Biochemist: A phenylalanine sits in a loop between two short strands near the start of our target, a head decoration protein from Clostridium.

The target reads: MDLFKKEGEFIPDSLFAGNDIPVLVEGITIASGQKLKRGTVIGIVTESKLAKKVDSSVSDGSENPECILTDDVDATNANVKSTGYISGYFNRSSLIVGDSDNIETYKNKLRILGIFVK

The starting minibinder, 82 residues long, reads: SNYMRAKLIIEVEGRKVKVIMDDEAPKSFLFFIYADEPLTKREIELLKRASREIVRENFGIEGEAKDRYNEESGVLGIAVKQ

Structure prediction before any mutation:
């Protein structure tokens, strides 16, 4: 008896650098006006609690990294519920920050959270 | 890299749910279950069985399925590990 049906496929992934550190996940809500990819470094706006791509030039709270986005999200027209990794070991080359930004700006803050960058 | 990811739609008793599988560790797989409405206990049990079968079919591994996260985080997590 078939208990379920599935569709989709397995693909190689390059986000994780290793498996020595447990990967933990937390729910987030992506603020409207964004289209983000898996591996984007995420900050949280303090007042609204909405998630945005981290940005070192702001002071609304989203200048501080909180997690790594688990999956591509299209929030162009609405807030979208999603998830972020709050721990783990990640490849620097697979992490995404803004074009005028630098992952090195966030590395120490991420490490304090338990998010390690190779 | 030797890490695998899957993006799946799993249907249990006519209900389709989005599932992300991460190959988190040797012989250990983490399934994130996204549903637009709360899952029933029956649906969760069926998803745990589905997760075990997916791991067996694709990796040849018999594992136990255990809840990893709760609904307060907004995500049901199911770990399948040998």
């Amino acid at each position: 008896m078939d208990l379920f049906k599935k569709e989709g496929e397995f693909i190689p992934d390059s986000l994780f650098a290793g498996n020595d550190i447990p990967v933990l996940v937390e729910g987030i809500t992506i603020a409207s006006g964004q289209k983000l990819k898996r591996g984007t470094v995420i900050g949280i706006v303090t007042e609204s609690k909405l998630a945005k791509k981290v940005d070192s030039s702001v002071s609304d709270g989203s200048e501080n990294p909180e997690c790594i986005l688990t999956d591509d999200v299209d929030a162009t027209n609405a807030n979208v519920k999603s998830t972020g990794y709050i721990s783990g070991y990640f490849n620097r080359s697979s992490l995404i920050v803004g074009d005028s930004d630098n992952i090195e700006t966030y590395k120490n803050k991420l490490r304090i959270l338990g998010i390690f960058v190779k | 890299s030797n890490y695998m990811r899957a993006k799946l739609i799993i249907e249990v008793e006519g209900r389709k749910v989005k599932v992300i599988m991460d190959d988190e560790a040797p012989k250990s797989f983490l399934f994130f279950i996204y549903a637009d409405e709360p899952l029933t206990k029956r649906e969760i049990e069926l998803l745990k069985r589905a997760s075990r079968e997916i791991v067996r079919e694709n990796f040849g591994i018999e594992g136990e399925a255990k809840d990893r996260y709760n609904e307060e985080s907004g995500v049901l997590g199911i770990a399948v590990k040998q």

How should I take the comparisons between its mutants?

Structural biologist: All the structures and binding effects are computed, and none is measured. Each mutant is built on and compared with the incumbent, the best design so far.

Biochemist: Does serine in place of binder Ala6, with histidine in place of Ile54, improve binding?

Structural biologist: No, predicted binding is worse. The edits make the first strand and the helix more polar, but neither design has a reliable pose, so contacts cannot explain the loss or assign the blame.

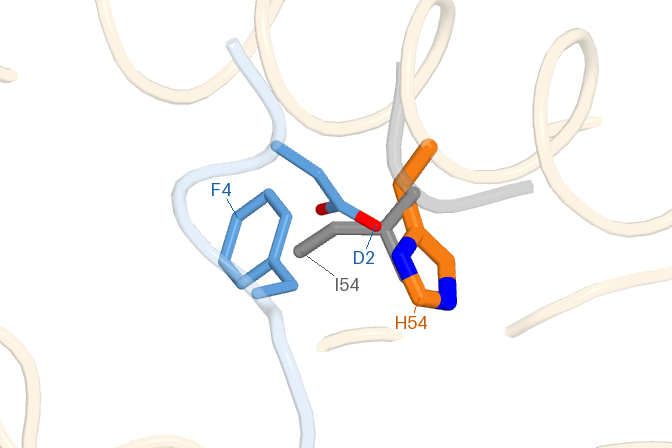
Histidine (orange) in place of binder Ile54 (gray), with target Asp2 and Phe4 (blue) and the old binder laid onto the new pose. In every panel, a dashed line is a polar contact in that particular model; some don't hold up in repeat predictions, and the text doesn't count them.

Biochemist: What do glutamine in place of Arg5 and leucine in place of Ile54 do to the binder's affinity?

Structural biologist: Nothing meaningful; predicted affinity holds steady. In this mutant, Gln5 pairs backbones with target Ile11 and hydrogen-bonds to the backbone of target Thr70, while Leu54 meets target Lys6. The start offers no dependable contacts for comparison and remains the incumbent.

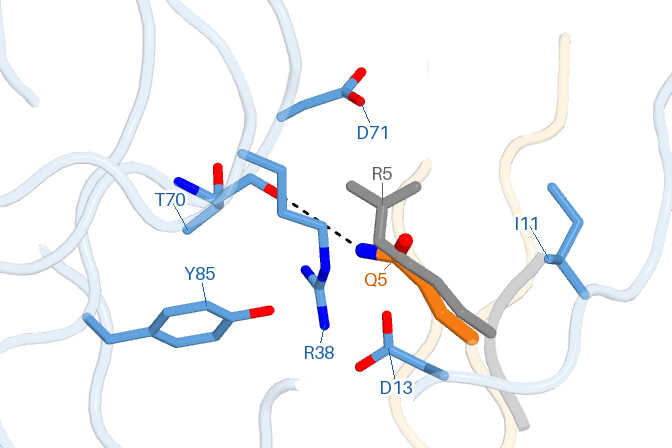
Glutamine in place of binder Arg5, with target Ile11, Asp13, Arg38 and Thr70.

Biochemist: What's the effect of leucine in place of binder Tyr34?

Structural biologist: Positive, and the predicted gain is large. The binder now has a defined pose, with Leu34, on its third strand, against target Lys81 and Ser82. A compact hydrophobic side chain probably fits that target strand better than a long aromatic one. This becomes the incumbent.

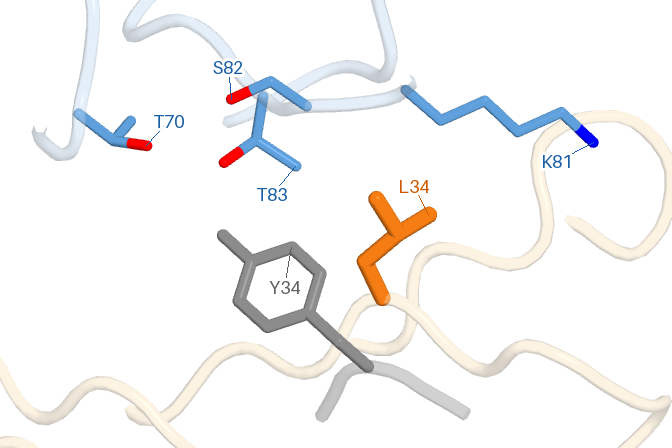
Leucine in place of binder Tyr34, with target Thr70, Lys81, Ser82 and Thr83.

Biochemist: What does isoleucine in place of binder Arg49 do to the strength of the complex?

Structural biologist: Nothing notable is predicted. Either helix residue only grazes target Leu3 and Phe4, so the extra hydrophobicity may have little to work with. Binder Tyr3 loses a hydrogen bond to the backbone of target Asn19 without evident cost.

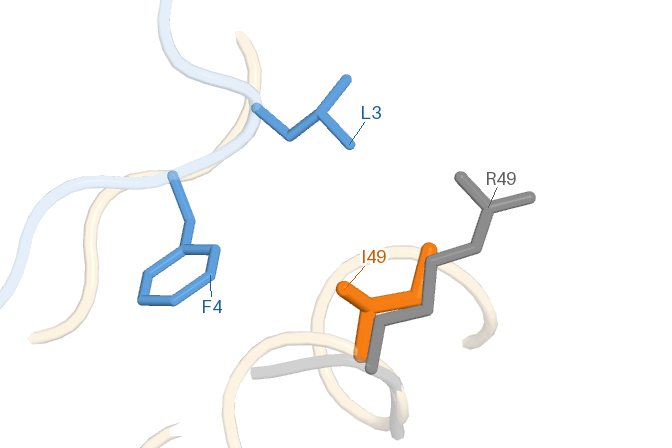
Isoleucine in place of binder Arg49, with target Leu3 and Phe4.

Biochemist: Tell me if isoleucine in place of binder Ala50 compromises binding.

Structural biologist: Yes, predicted binding is compromised. Both helix residues rest against target Phe4, so the branched one may crowd it. Elsewhere, binder Ile54 gains contact with that ring and binder Pro26 with target Asn19, while binder Glu24 loses its backbone hydrogen bond to that asparagine.

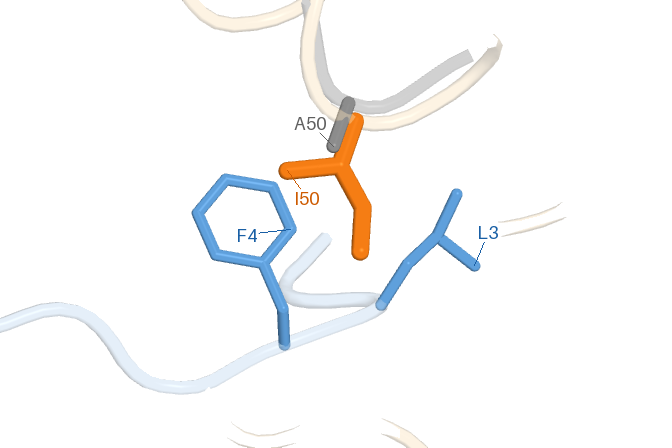
Isoleucine in place of binder Ala50, with target Leu3 and Phe4.

Biochemist: Does glutamine in place of binder Asp23 improve binding?

Structural biologist: Yes, in the prediction, and it is carried forward. The aspartate, on the second strand, has no consistent partner, and glutamine only brushes target Phe16. Binder Ala25 settles against target Asn19, which loses its hydrogen bonds with binder Tyr3 and Glu24. Removing a charge may help, but the contacts give no clear explanation.

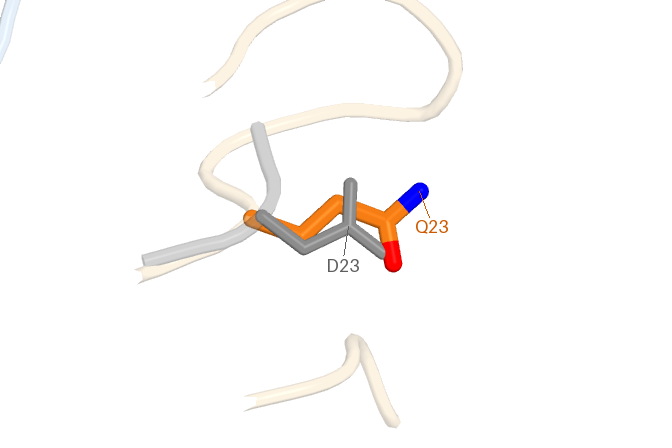
Glutamine in place of binder Asp23, with no target residue near enough to draw.

Biochemist: What does aspartate in place of Glu13 do to the binder's affinity?

Structural biologist: Computed affinity holds steady. This loop position goes from no lasting contact to a glancing one with target Leu3. It keeps its charge and seems peripheral.

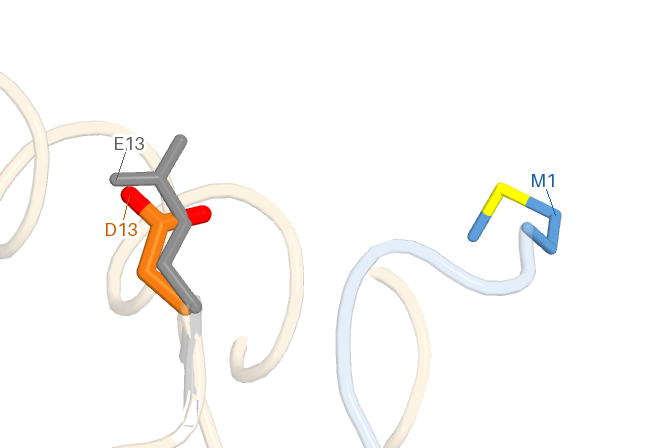
Aspartate in place of binder Glu13, with target Met1.

Biochemist: What's the effect of arginine in place of binder Met21?

Structural biologist: Negative, with a large predicted loss. Methionine, on the second strand, lies against target Phe10, that loop phenylalanine. Arginine instead meets target Phe16 and Val23, and the pose shifts. The binder gains contacts with target Glu9 and Ile11, but its Lys7 and Ile20 let go of target Asp71, and its Arg5 loses a hydrogen bond to target Thr70. A charge probably cannot take over methionine's hydrophobic seat.

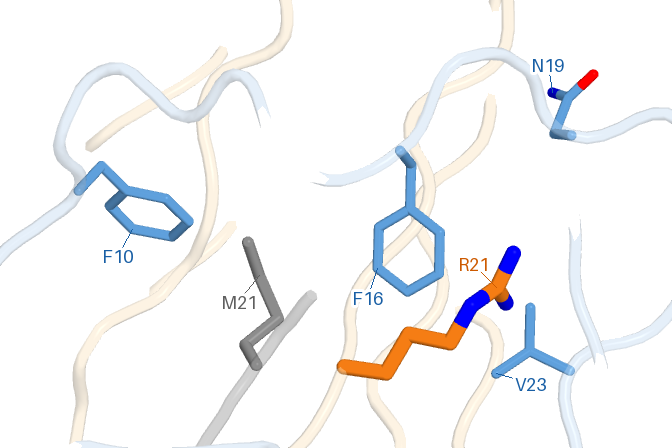
Arginine in place of binder Met21, with target Phe10, Phe16, Asn19 and Val23.

Biochemist: What does tyrosine in place of binder Lys16 do to the strength of the complex?

Structural biologist: Nothing notable in the model. The lysine, on the second strand, sits near the like charge of target Lys6, while tyrosine finds no regular partner. Any repulsion relieved is presumably weak.

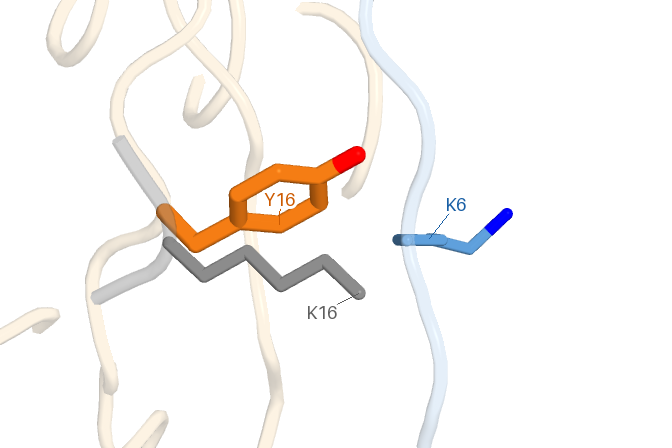
Tyrosine in place of binder Lys16, with target Lys6.

Biochemist: Tell me if isoleucine in place of binder Phe32 compromises binding.

Structural biologist: It doesn't; it strengthens predicted binding, giving a new incumbent. This third-strand position keeps its contacts with target Val25, Thr70 and Tyr85 and adds target Thr83. Isoleucine branches close to the backbone, which suits a strand, and may fill this patch more snugly than a flat ring.

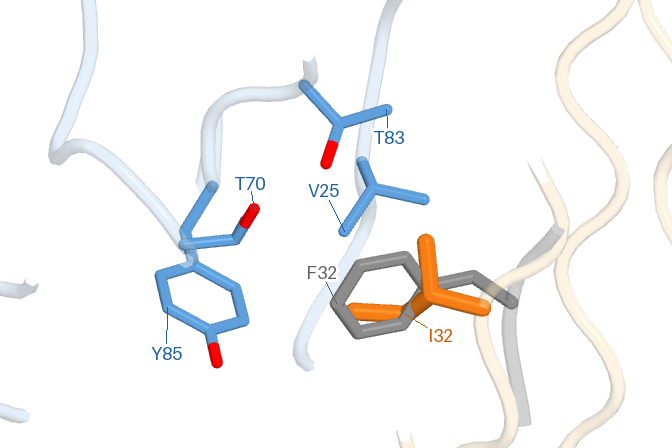
Isoleucine in place of binder Phe32, with target Val25, Thr70, Thr83 and Tyr85.

Biochemist: Does serine in place of binder Ala25, with aspartate in place of Asn70, improve binding?

Structural biologist: No, the prediction is roughly neutral. Serine touches target Asn19 as alanine does. On the fourth strand, aspartate gives up asparagine's hydrogen bond to target Glu26, while binder Tyr3 gains contact with target Phe16. These changes could be minor or could cancel.

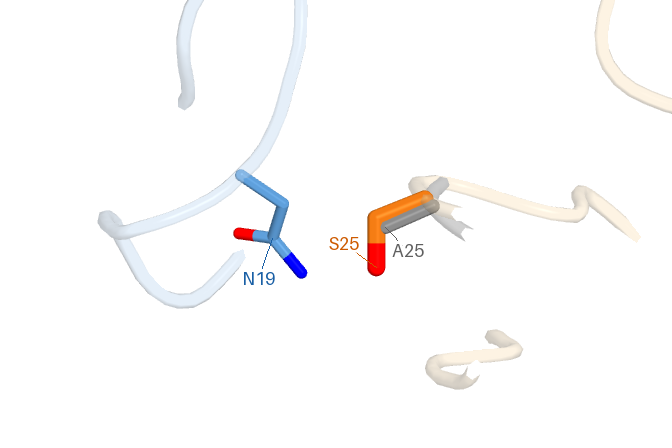
Serine in place of binder Ala25, with target Asn19.

Biochemist: What does lysine in place of Arg68 do to the binder's affinity?

Structural biologist: Nothing meaningful is expected. From the fourth strand, arginine hydrogen-bonds to the backbone of target Val25 and forms a salt bridge with target Glu26. Lysine merely skims that glutamate, which suggests those bonds add little net stability.

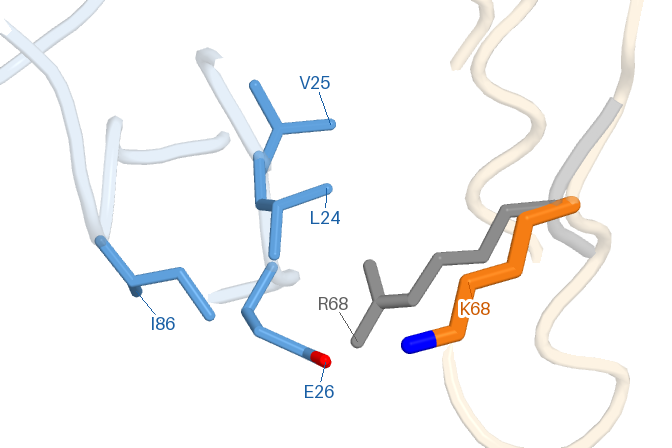
Lysine in place of binder Arg68, with target Leu24, Val25, Glu26 and Ile86.

Biochemist: What's the effect of glycine in place of binder Ala6, with threonine in place of Ile9?

Structural biologist: Neutral, as predicted. Glycine loosens the contact with target Phe10, but binder Leu8 picks up that ring and target Lys6, perhaps compensating. Threonine keeps the backbone pairing with target Glu7, a bond that uses no side-chain atoms.

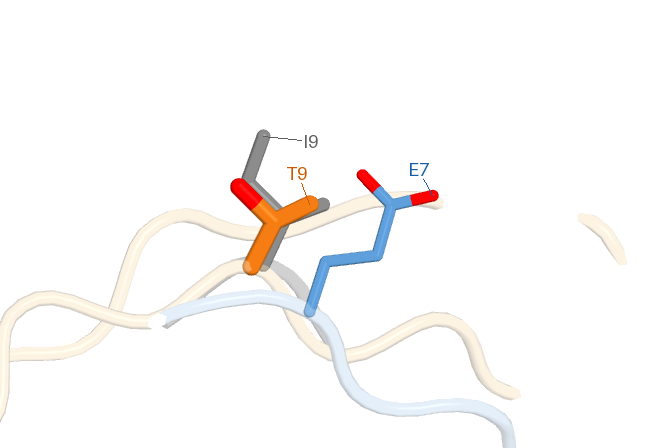
Threonine in place of binder Ile9, with target Glu7.

Biochemist: What does valine in place of binder Glu53 do to the strength of the complex?

Structural biologist: Its computed strength is about the same. Both helix residues lean on target Phe4, so glutamate's carbon stem may already provide what valine offers. A new contact between binder Asn2 and target Pro12 brings no clear benefit.

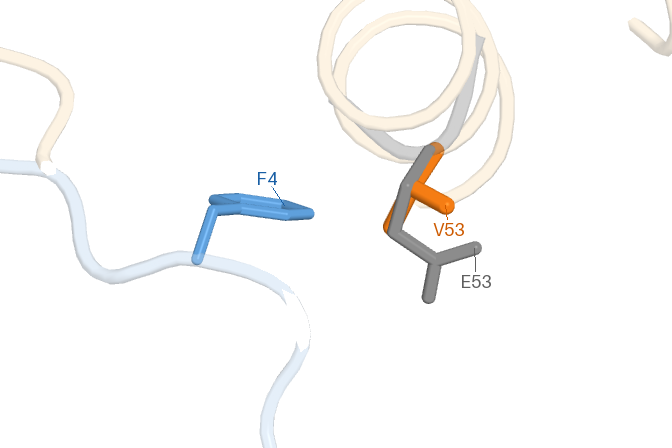
Valine in place of binder Glu53, with target Phe4.

Biochemist: Tell me if glutamine in place of binder Glu11 compromises binding.

Structural biologist: No, predicted binding is intact. The backbone pairing with target Lys5 gives way to faint contact with target Leu3 and Phe4. This end of the binder's first strand seems to tolerate some loosening.

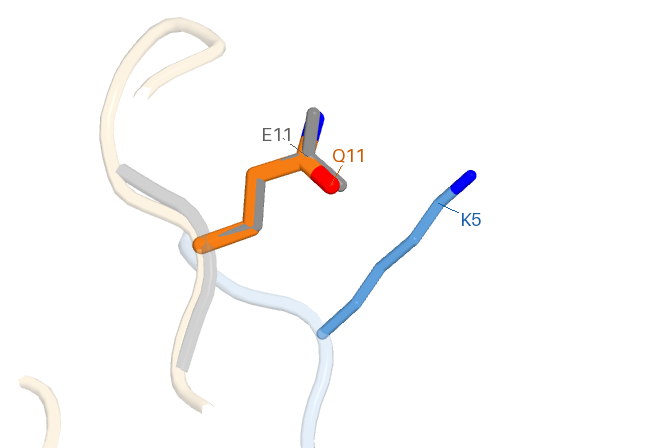
Glutamine in place of binder Glu11, with target Lys5.

Biochemist: Does tryptophan in place of binder Arg68 improve binding?

Structural biologist: No, it's modelled as roughly neutral. Tryptophan trades arginine's bonds to target Val25 and Glu26 for packing against target Leu24. Among other shifts, binder Asn70 loses its hydrogen bond to that glutamate and binder Leu30 reaches target Tyr85. Since lysine is tolerated too, the position looks permissive.

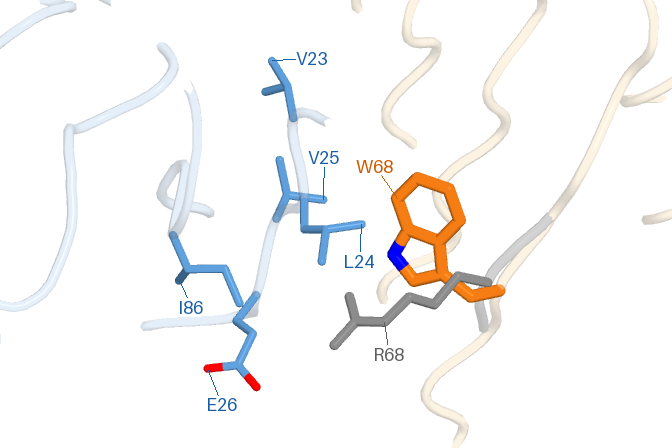
Tryptophan in place of binder Arg68, with target Leu24, Val25 and Glu26.

Biochemist: What does leucine in place of Ile9 do to the binder's affinity?

Structural biologist: Predicted affinity stays level. The backbone hydrogen bond with target Glu7 persists, as it does with threonine, so the main chain probably matters most here.

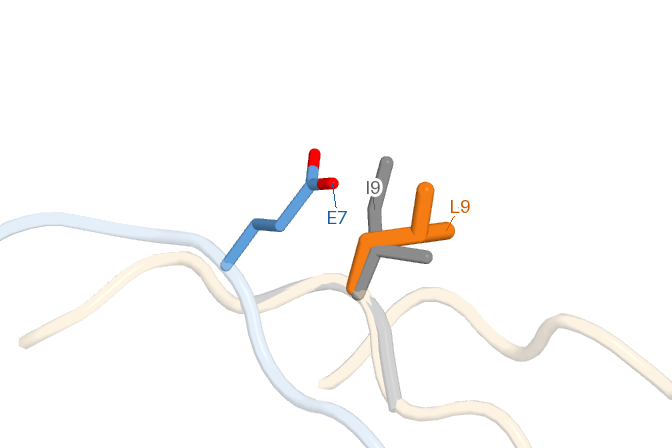
Leucine in place of binder Ile9, with target Glu7.

Biochemist: What's the effect of threonine in place of binder Glu24, with valine in place of Ala35?

Structural biologist: Positive, by prediction, and both edits join the incumbent. Threonine keeps glutamate's contact with target Val23 and adds target Phe16. Neither residue at binder position 35 has a stable target contact. Binder Ala25 moves from target Asn19 to Gly18 and Asp20, binder Tyr3 also reaches that glycine, and binder Asn70 loses its bond to target Glu26. Both new residues favor strands and may steady the sheet, but neither can be credited alone.

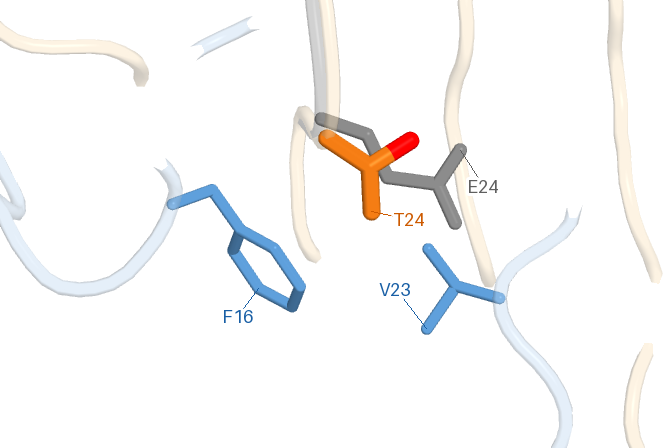
Threonine in place of binder Glu24, with target Phe16 and Val23.

Biochemist: What does serine in place of binder Asp22 do to the strength of the complex?

Structural biologist: Nothing notable is predicted, so aspartate stays. On the second strand, it touches target Phe16, hydrogen-bonds to target Tyr85 and forms a salt bridge with target Arg38. Serine still meets the phenylalanine and hydrogen-bonds to the other two, which apparently suffices. Meanwhile, binder Arg5 switches its salt bridge from target Asp71 to Asp13.

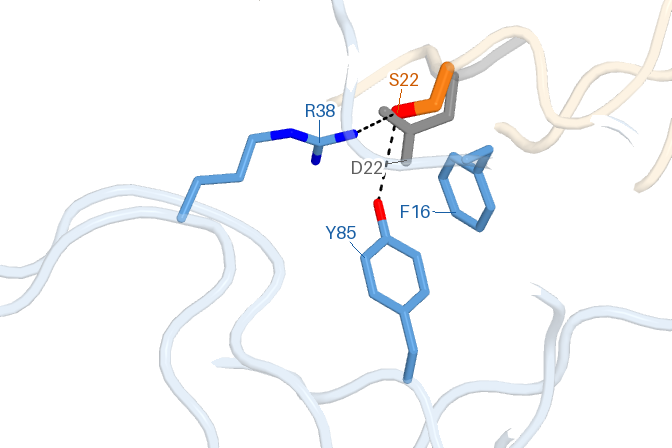
Serine in place of binder Asp22, with target Phe16, Arg38 and Tyr85.

Biochemist: Which design comes out best overall?

Structural biologist: The one carrying Gln23, Thr24, Ile32, Leu34 and Val35. Its predicted binding is far better than the start's, and its interface is modelled with confidence.

Its sequence is: SNYMRAKLIIEVEGRKVKVIMDQTAPKSFLFIILVDEPLTKREIELLKRASREIVRENFGIEGEAKDRYNEESGVLGIAVKQ

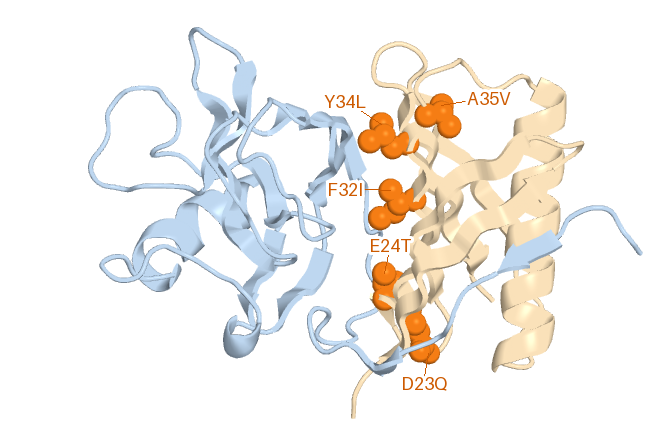
The whole final complex, with the target pale blue, the binder pale orange and side chains that differ from the start as orange spheres.

Biochemist: So what does this target want from a binder?

Structural biologist: The predictions favor a first strand that pairs with the target's N-terminal stretch, with binder positions 3, 5, 9 and 11 bonding to the backbones of target Asp13, Ile11, Glu7 and Lys5. Target Phe10 is covered by mostly hydrophobic binder residues, including Met4, Met21, Ile54 and Phe59. Against target Phe4, binder position 50 does better with alanine than with isoleucine.

On the binder's third strand, they favor medium-sized aliphatic side chains: isoleucine at 32 against target Val25, Thr70, Thr83 and Tyr85, and leucine at 34 against target Lys81 and Ser82. The second strand does well with a small hydrogen-bonding residue at 22, facing target Arg38 and Tyr85, and uncharged residues at 23 and 24, though the evidence for Thr24 is shared with Val35.

The edits at binder positions 9, 11, 13, 16, 49, 53 and 68 change little. The predictions argue against aromatic rings at 32 and 34, extra bulk at 50, and especially a charged arginine at 21, where methionine meets target Phe10.